# Side-chain swaps in a nanobody against UspA

The target was the universal stress protein UspA from Thermoplasmata. The modelled site covered a strand, the loop and helix following it, and a neighbouring patch of helix and loop.

Target sequence: MIQNIMVAVDGSDNNKVAVDYAIDLAKRYGAKLTAVTVFDAAKNEGMNYQKELVQETNDKNLAYAVAKASEMGYPLSTVQSFGNPAHCLLEISKDYDLIVCGNLGRSGFARLMLGSVSEKLVRFAHCPVYVARVKTD

Starting nanobody (VHH): EVQLVESGGGLVQTGGSLRLSCTASGSISSLNEMGWYRQVPGTQYELVAGIWSRGSTFYEDSVKGRFTISRDNAKNTLYLQMNSLKPEDTGMYYCAGFDQVEVTVSWGQGTQVTVSS

This is the structural model for those sequences.
């Protein structure tokens, strides 16, 4: 039974599609919805940074989900984490019934392949994984 | 804000071992995620190993089986046991911790590891 849904977000266009589907799924199940983002310091510039960078980056990554849920009048919780994205998402997902993610991450290059994070979620998640993608013509 | 200080780096021959320590100025119990990053000169930072407060661990493929991350909340210390060291492991090693409630990151100043042939 689906009662608690998480959607993994990184601010990419593919994530926007995942958010749209996650809200629709949450409405259909009457489920709680949580947007989850992971700050990956290895993918960001410099270790010598201000504390505000992590918060600013996470706010940007969550912005679409927050705005879309508000526009649709659907409650959204947020969770922020730090480290390896796949590892963090898998650990957080232990508290959820469904993970929604995009088929590509921030890189967005390999159209014929899942992004590395989505691939690991599909292989190792403790619950079902819904991989969203943009509809093609 | 918790301050982190790394120690235990040094010069070691290929095949040798080192144990890095990261000592905190306060309790690490609130740091939900901790890890070791390294920078090889001329490259970007790499997450070498990570550990959650519940004990789940992550290792970069190139160090898996050779490195072991652990944390001791009572001593407010994070460790990295590095065995079977290779020249490719040379770099500056940084300890990091993340407080998920306050959404804050703490970093150390780094400790140098040099692996000679």
């Amino acid at each position: 039974m689906i009662q608690n849904i998480m959607v993994a977000v990184d601010g990419s266009d593919n994530n926007k599609v995942a958010v749209d589907y996650a809200i629709d799924l949450a409405k259909r199940y009457g489920a709680k919805l949580t947007a989850v983002t992971v700050f990956d310091a290895a993918k960001n510039e410099g270790m010598n940074y201000q504390k505000e960078l992590v918060q600013e980056t996470n706010d940007k990554n969550l912005a679409y989900a927050v705005a879309k849920a508000s526009e649709m009048g659907y409650p959204l919780s947020t969770v922020q984490s730090f480290g390896n994205p796949a590892h963090c998402l898998l650990e957080i997902s232990k508290d959820y019934d469904l993970i929604v993610c995009g088929n590509l991450g921030r890189s967005g290059f390999a159209r014929l392949m899942l992004g590395s994070v989505s691939e690991k979620l599909v292989r190792f998640a403790h619950c079902p994984v819904y991989v969203a993608r943009v509809k093609t013509d | 804000e918790v301050q982190l200080v790394e120690s235990g780096g040094g010069l070691v021959q290929t095949g040798g071992s080192l144990r890095l320590s990261c000592t905190a100025s306060g309790s690490i119990s609130s740091l939900n995620e901790m890890g070791w990053y390294r920078q090889v000169p001329g490259t970007q930072y790499e997450l070498v190993a990570g550990i959650w407060s519940r004990g789940s661990t992550f290792y970069e493929d190139s160090v898996k089986g050779r490195f072991t991350i652990s944390r001791d909340n009572a001593k407010n210390t994070l460790y990295l046991q590095m065995n079977s060291l290779k020249p490719e492991d040379t770099g500056m090693y940084y300890c990091a911790g993340f407080d998920q409630v306050e959404v804050t990151v703490s970093w150390g100043q780094g400790t140098q590891v040099t692996v000679s042939s």

All structures and outcomes here were predicted computationally, and none was tested by experiment. Numbering runs sequentially along each chain, not by an antibody scheme. Each step made one swap in the binder and was compared with the reference, meaning the best design up to then.

## 1. E33F

E33F, in CDR1, was predicted to be strongly deleterious. Binder Glu33 had hydrogen-bonded to target Ser81 and the backbone of target Phe82. The new ring lay against Phe82 but could make neither bond, which probably explained the drop. Binder Ser56 also lost its bond to target His87.

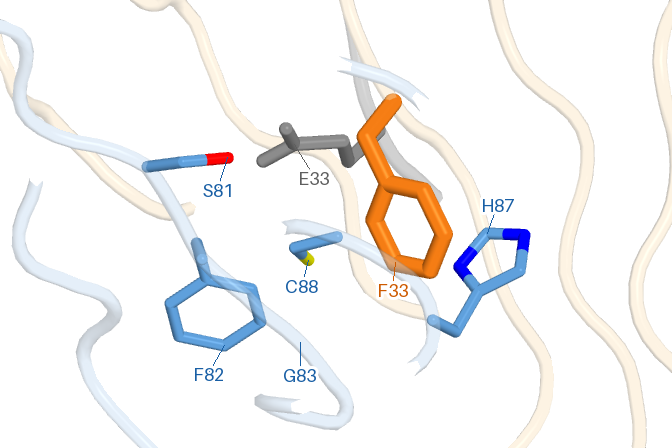
E33F near target Ser81 and Phe82, with the old side chain gray, the new one orange and target residues blue. Each close-up shows one of several predicted models, with close polar atoms joined by dashes; only those that persist from model to model count as bonds in the text.

## 2. E33K

With E33K, the nanobody was expected to be a much weaker binder. The lysine could not be placed reliably, leaving no contacts to compare. Plausibly, its positive amine could not stand in for a carboxylate that accepted hydrogen bonds from the target strand.

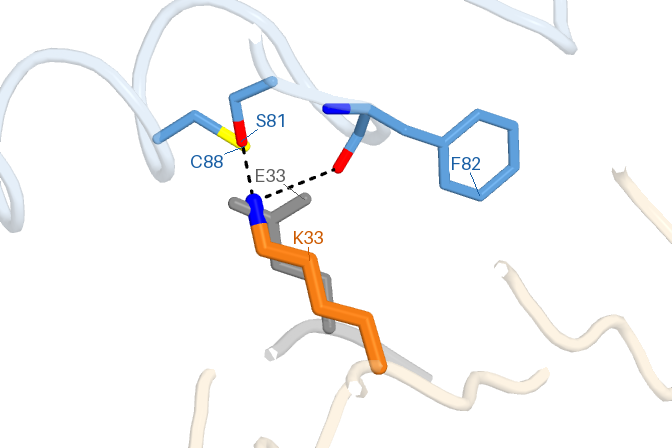
E33K with target Ser81, Phe82 and Cys88.

## 3. S56H

The CDR2 swap S56H was predicted to be highly deleterious. Serine had hydrogen-bonded to target His87 and Glu91 on the helix. Histidine's placement was uncertain, so crowding by its ring was only a possible explanation.

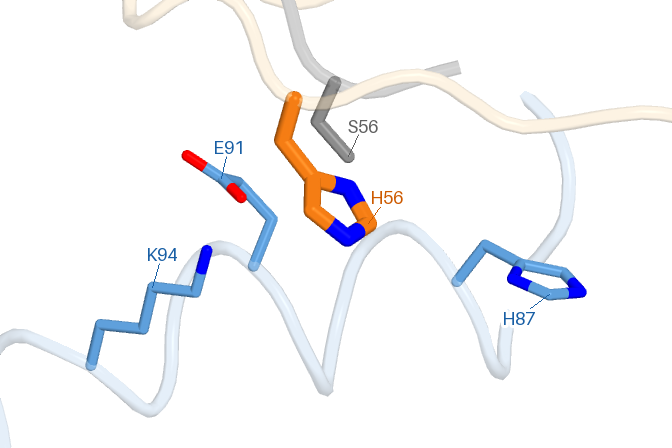
S56H beside target His87, Glu91 and Lys94.

## 4. V103T

V103T, in CDR3, was predicted to be neutral and was not kept. Valine had rested against target Gln80, whereas the similarly sized but polar threonine only grazed target Gln55. The valine contact apparently contributed little.

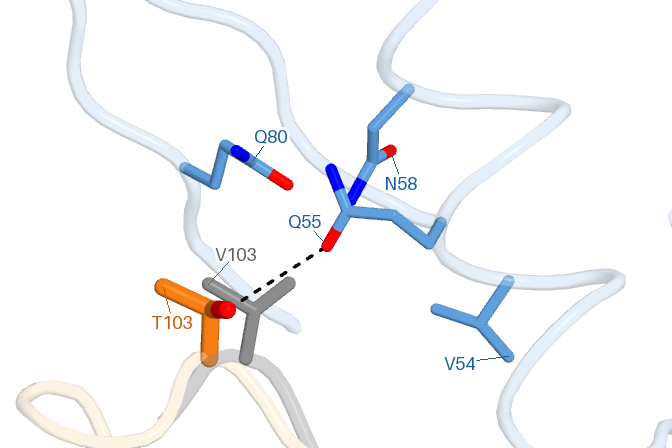
V103T with target Gln55 and Gln80.

## 5. S56I

S56I was expected to give a far weaker binder. Isoleucine still touched target Glu91, but the hydrogen bonds to it and to target His87 went with the hydroxyl. Nonpolar contact seemed a poor substitute on this polar stretch of helix.

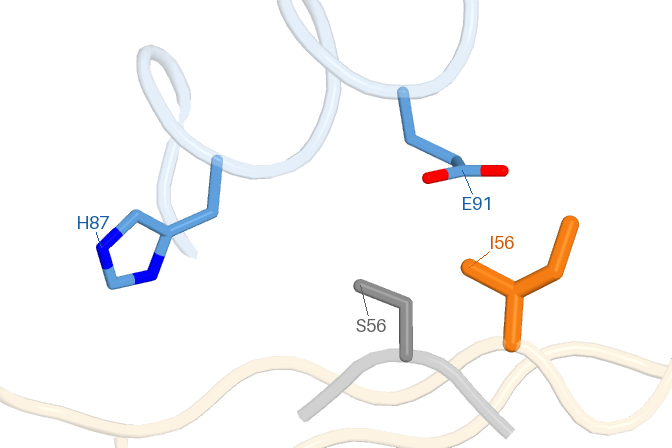
S56I next to target His87 and Glu91.

## 6. F98I

The prediction for F98I, in CDR3, was deleterious. Phenylalanine had lain along target Gln80, Ser81 and Phe82; isoleucine met target Ala41, Phe82 and Gly83 in a shifted pose. New contacts appeared, including a salt bridge from binder Glu60 to target Lys120. They apparently did not make up for the losses, which included binder Glu33's bond to target Ser81 and binder Tyr37's packing against target Ala41 and Phe82.

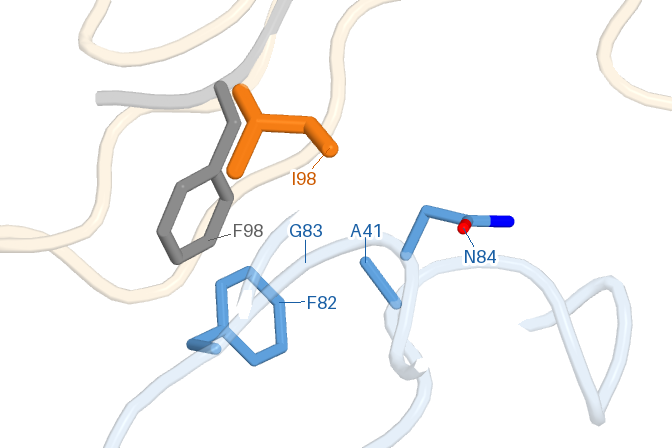
F98I near target Ala41, Phe82 and Gly83, with the old binder laid onto the new pose.

## 7. W52F

W52F, in CDR2, was predicted to be beneficial and became the reference. The smaller ring kept tryptophan's contacts with target His87, Cys88 and Glu91 but gave up Ile92. Binder Ser56 traded its bond to target His87 for one to target Lys94, while binder Phe58 and Trp107 lost touch with target Asn84 and Tyr49, respectively. A more compact aromatic may have let CDR2 settle better against the helix.

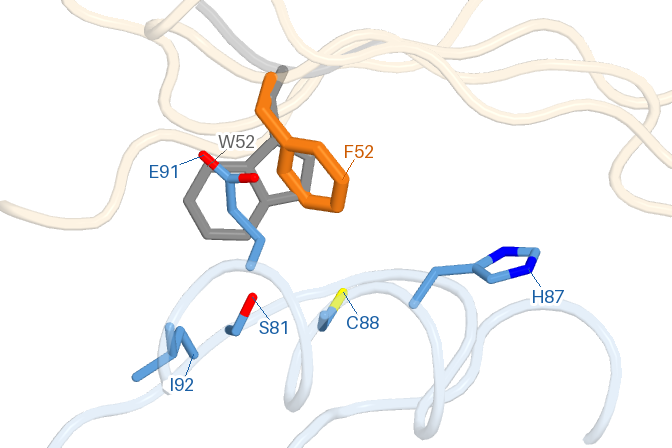
W52F with target His87, Cys88, Glu91 and Ile92.

## 8. V103F

The V103F variant was expected to be a weaker binder than the new reference. The ring kept valine's contact with target Gln80 and added target Gln55, but binder Phe98 came off Gln80 and binder Leu47 off target Gly83. The extra bulk probably disturbed more useful packing.

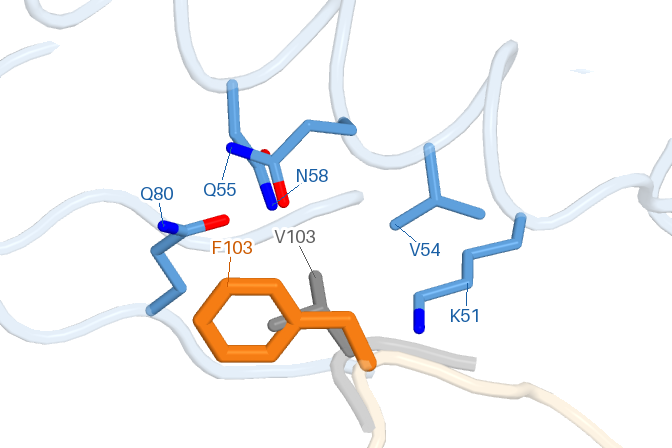
V103F near target Gln55 and Gln80.

## 9. V105R

V105R, in CDR3, was predicted to be severely deleterious. Valine had sat against target Val54 and Phe82, and arginine kept only the latter. Binder Tyr37 and Leu47 also lost target Phe82 and Gly83, respectively. A long, charged side chain likely suited this hydrophobic patch poorly.

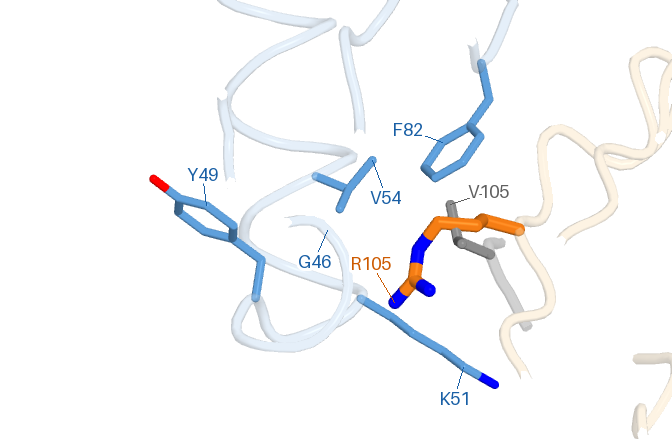
V105R with target Val54 and Phe82.

## 10. E102S

The CDR3 swap E102S was expected to make a stronger binder and was carried forward with W52F. Glutamate had made no consistent contact, and serine merely brushed target Lys51. Binder Phe58 regained target Asn84, while binder Thr104 lost target Lys51. These small changes did not clearly explain the gain.

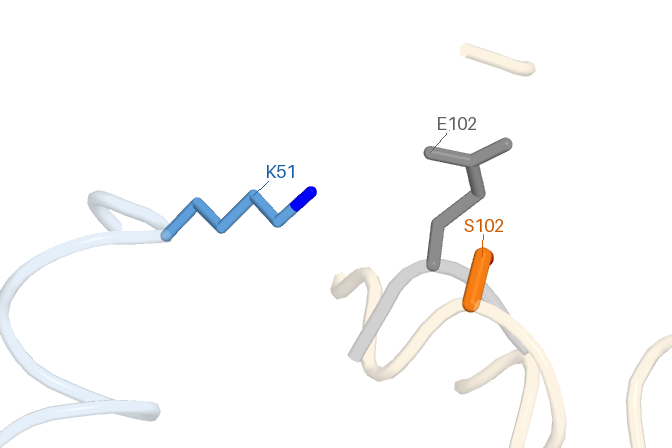
E102S beside target Lys51.

## 11. F58Y

F58Y, in CDR2, was predicted to be beneficial and joined the reference. The ring stayed against target Asn84 and His87, and tyrosine added a hydrogen bond to the Asn84 backbone. Gaining a polar anchor while keeping the packing was the likely benefit, even though binder Gln100 lost its bond to the backbone of target Gln80.

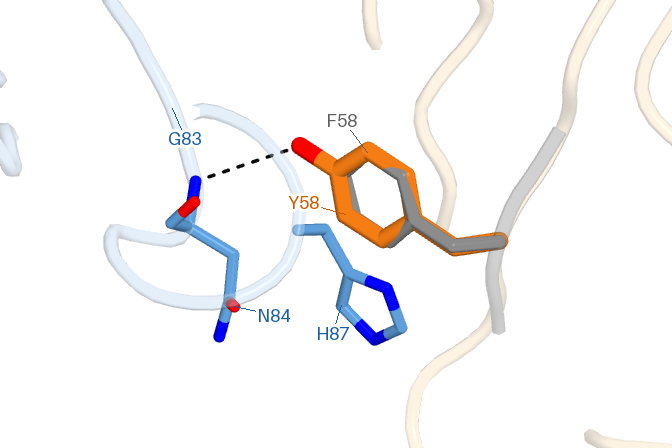
F58Y with target Gly83, Asn84 and His87.

## 12. Y58L

A much weaker binder was expected from Y58L. Leucine still touched target Asn84 and His87 but lacked the backbone bond, and binder Leu47 lost target Gly83. Renewed contact between binder Gln100 and target Gln80 did not compensate. Since phenylalanine had also lacked that bond, the size of the drop suggested that the flat ring mattered too.

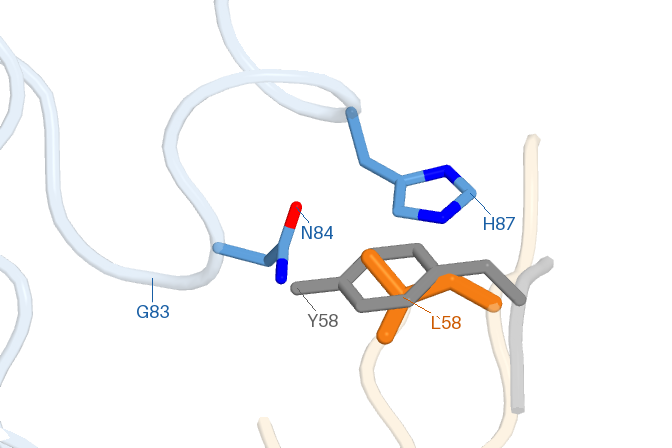
Y58L near target Gly83, Asn84 and His87.

## 13. S56I

Repeated on the updated reference, S56I was predicted to be strongly deleterious. Serine had by now been bonding to target Glu91 and Lys94, and isoleucine offered only packing against Glu91. The hydroxyl appeared important in both backgrounds.

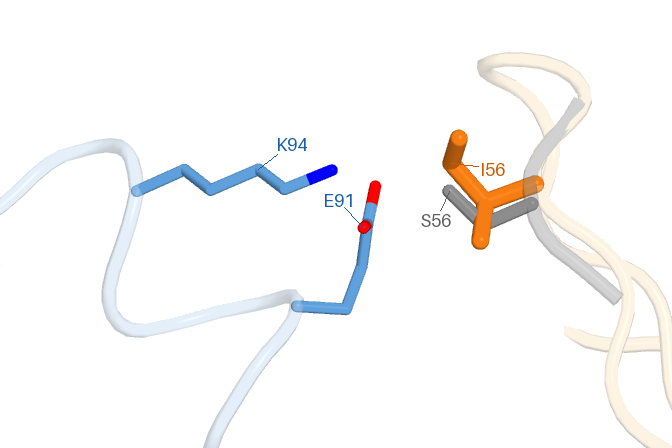
S56I with target Glu91 and Lys94.

## 14. V105L

V105L came out neutral in the prediction, so valine stayed. Leucine kept target Phe82 but not Val54, and binder Tyr94 lost target Met47. Arginine had also given up Val54, which suggested that its penalty owed more to charge or length than to that missing contact.

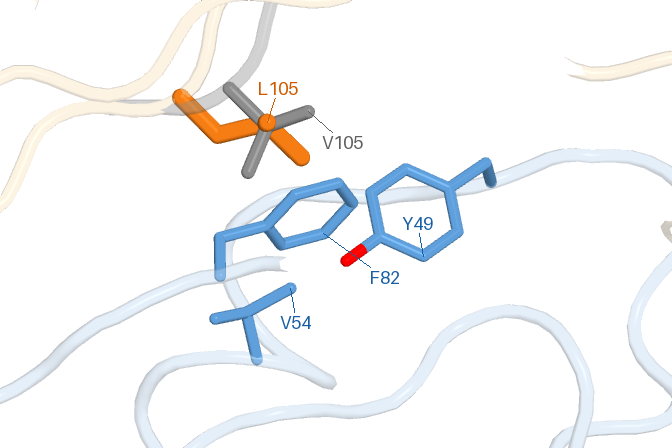
V105L near target Tyr49, Val54 and Phe82.

## 15. Q100N

With Q100N, in CDR3, binding was expected to be about the same, and the reference stood. Glutamine had only skimmed target Val79, Gln80, Ser81 and Ile92, and the shorter asparagine skimmed Gln80 alone. Such glancing contacts seemed dispensable, and binder Trp107's loss of target Phe82 carried no evident cost.

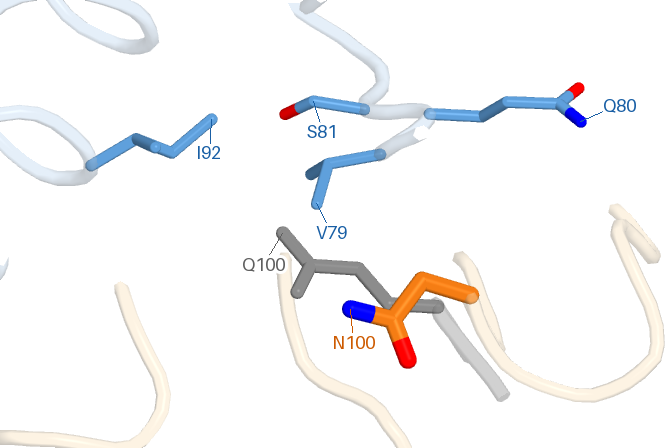
Q100N with target Val79, Gln80, Ser81 and Ile92.

## 16. F98N

F98N was predicted to be highly deleterious. No dependable placement emerged for asparagine, but a small polar amide presumably could not cover target Gln80, Ser81 and Phe82 as the ring had.

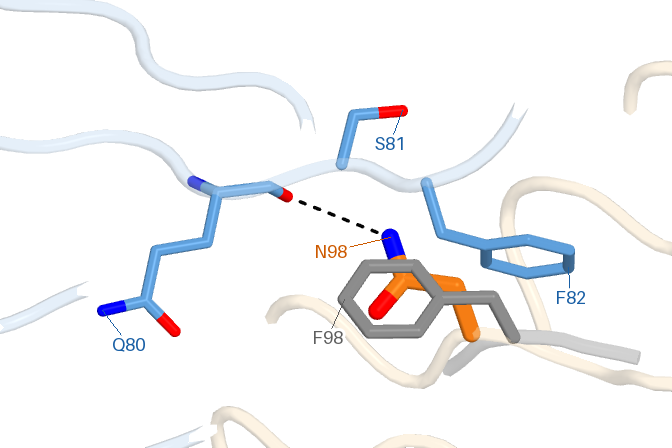
F98N beside target Gln80, Ser81 and Phe82.

## 17. F98M

F98M was expected to yield a weaker binder and was dropped. Methionine kept the contacts with target Gln80, Ser81 and Phe82, and binder Ala96 gained one with Phe82, so contacts alone did not explain the result. A rigid, flat ring may have fitted the strand better than a flexible chain.

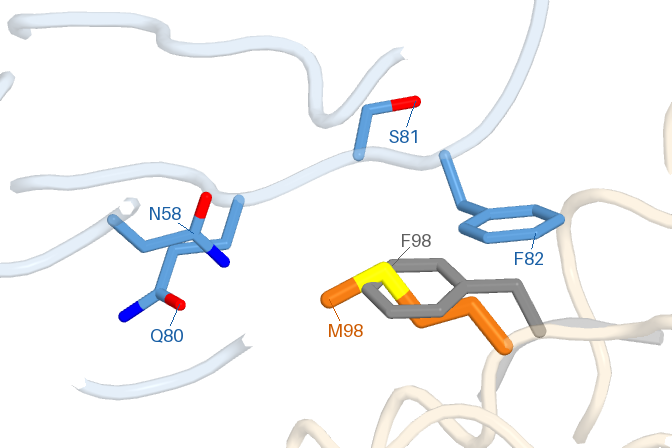
F98M with target Asn58, Gln80, Ser81 and Phe82.

## The final design and what this target wants

The best design came from step 11 and carried W52F+F58Y+E102S. It was expected to be a much stronger binder than the start, and its interface was modelled with confidence.

Final sequence: EVQLVESGGGLVQTGGSLRLSCTASGSISSLNEMGWYRQVPGTQYELVAGIFSRGSTYYEDSVKGRFTISRDNAKNTLYLQMNSLKPEDTGMYYCAGFDQVSVTVSWGQGTQVTVSS

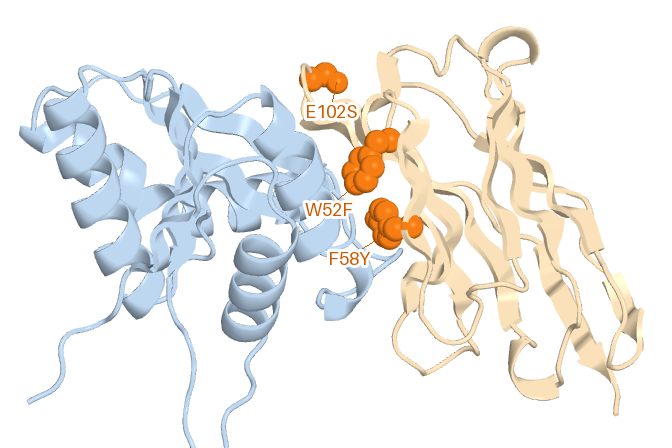
The final complex, with the target pale blue, the binder pale orange and side chains that differ from the start as orange spheres.

Along the target strand, the predictions favored binder Glu33 as a hydrogen-bond partner for target Ser81, and an aromatic ring at binder position 98. Against the following loop and helix, they favored three CDR2 side chains: Phe52 over the larger tryptophan, Ser56 with its small hydroxyl for target Glu91 and Lys94, and Tyr58 for both packing and a bond to the target Asn84 backbone.

Binder Arg54 formed salt bridges with target Glu91 and Asp95. The binder's framework residues Tyr37, Tyr45, Leu47, Tyr94 and Trp107 together covered target Ala41, Met47 and Phe82 through Asn84. None of these binder positions was varied, so their preferences remained untested.

Elsewhere in CDR3, the predictions preferred serine to glutamate at 102 and tolerated asparagine at 100, threonine at 103 and leucine at 105. They argued against phenylalanine or lysine at 33, larger side chains at 56, removing the ring at 58 or 98, a bulky ring at 103 and arginine at 105.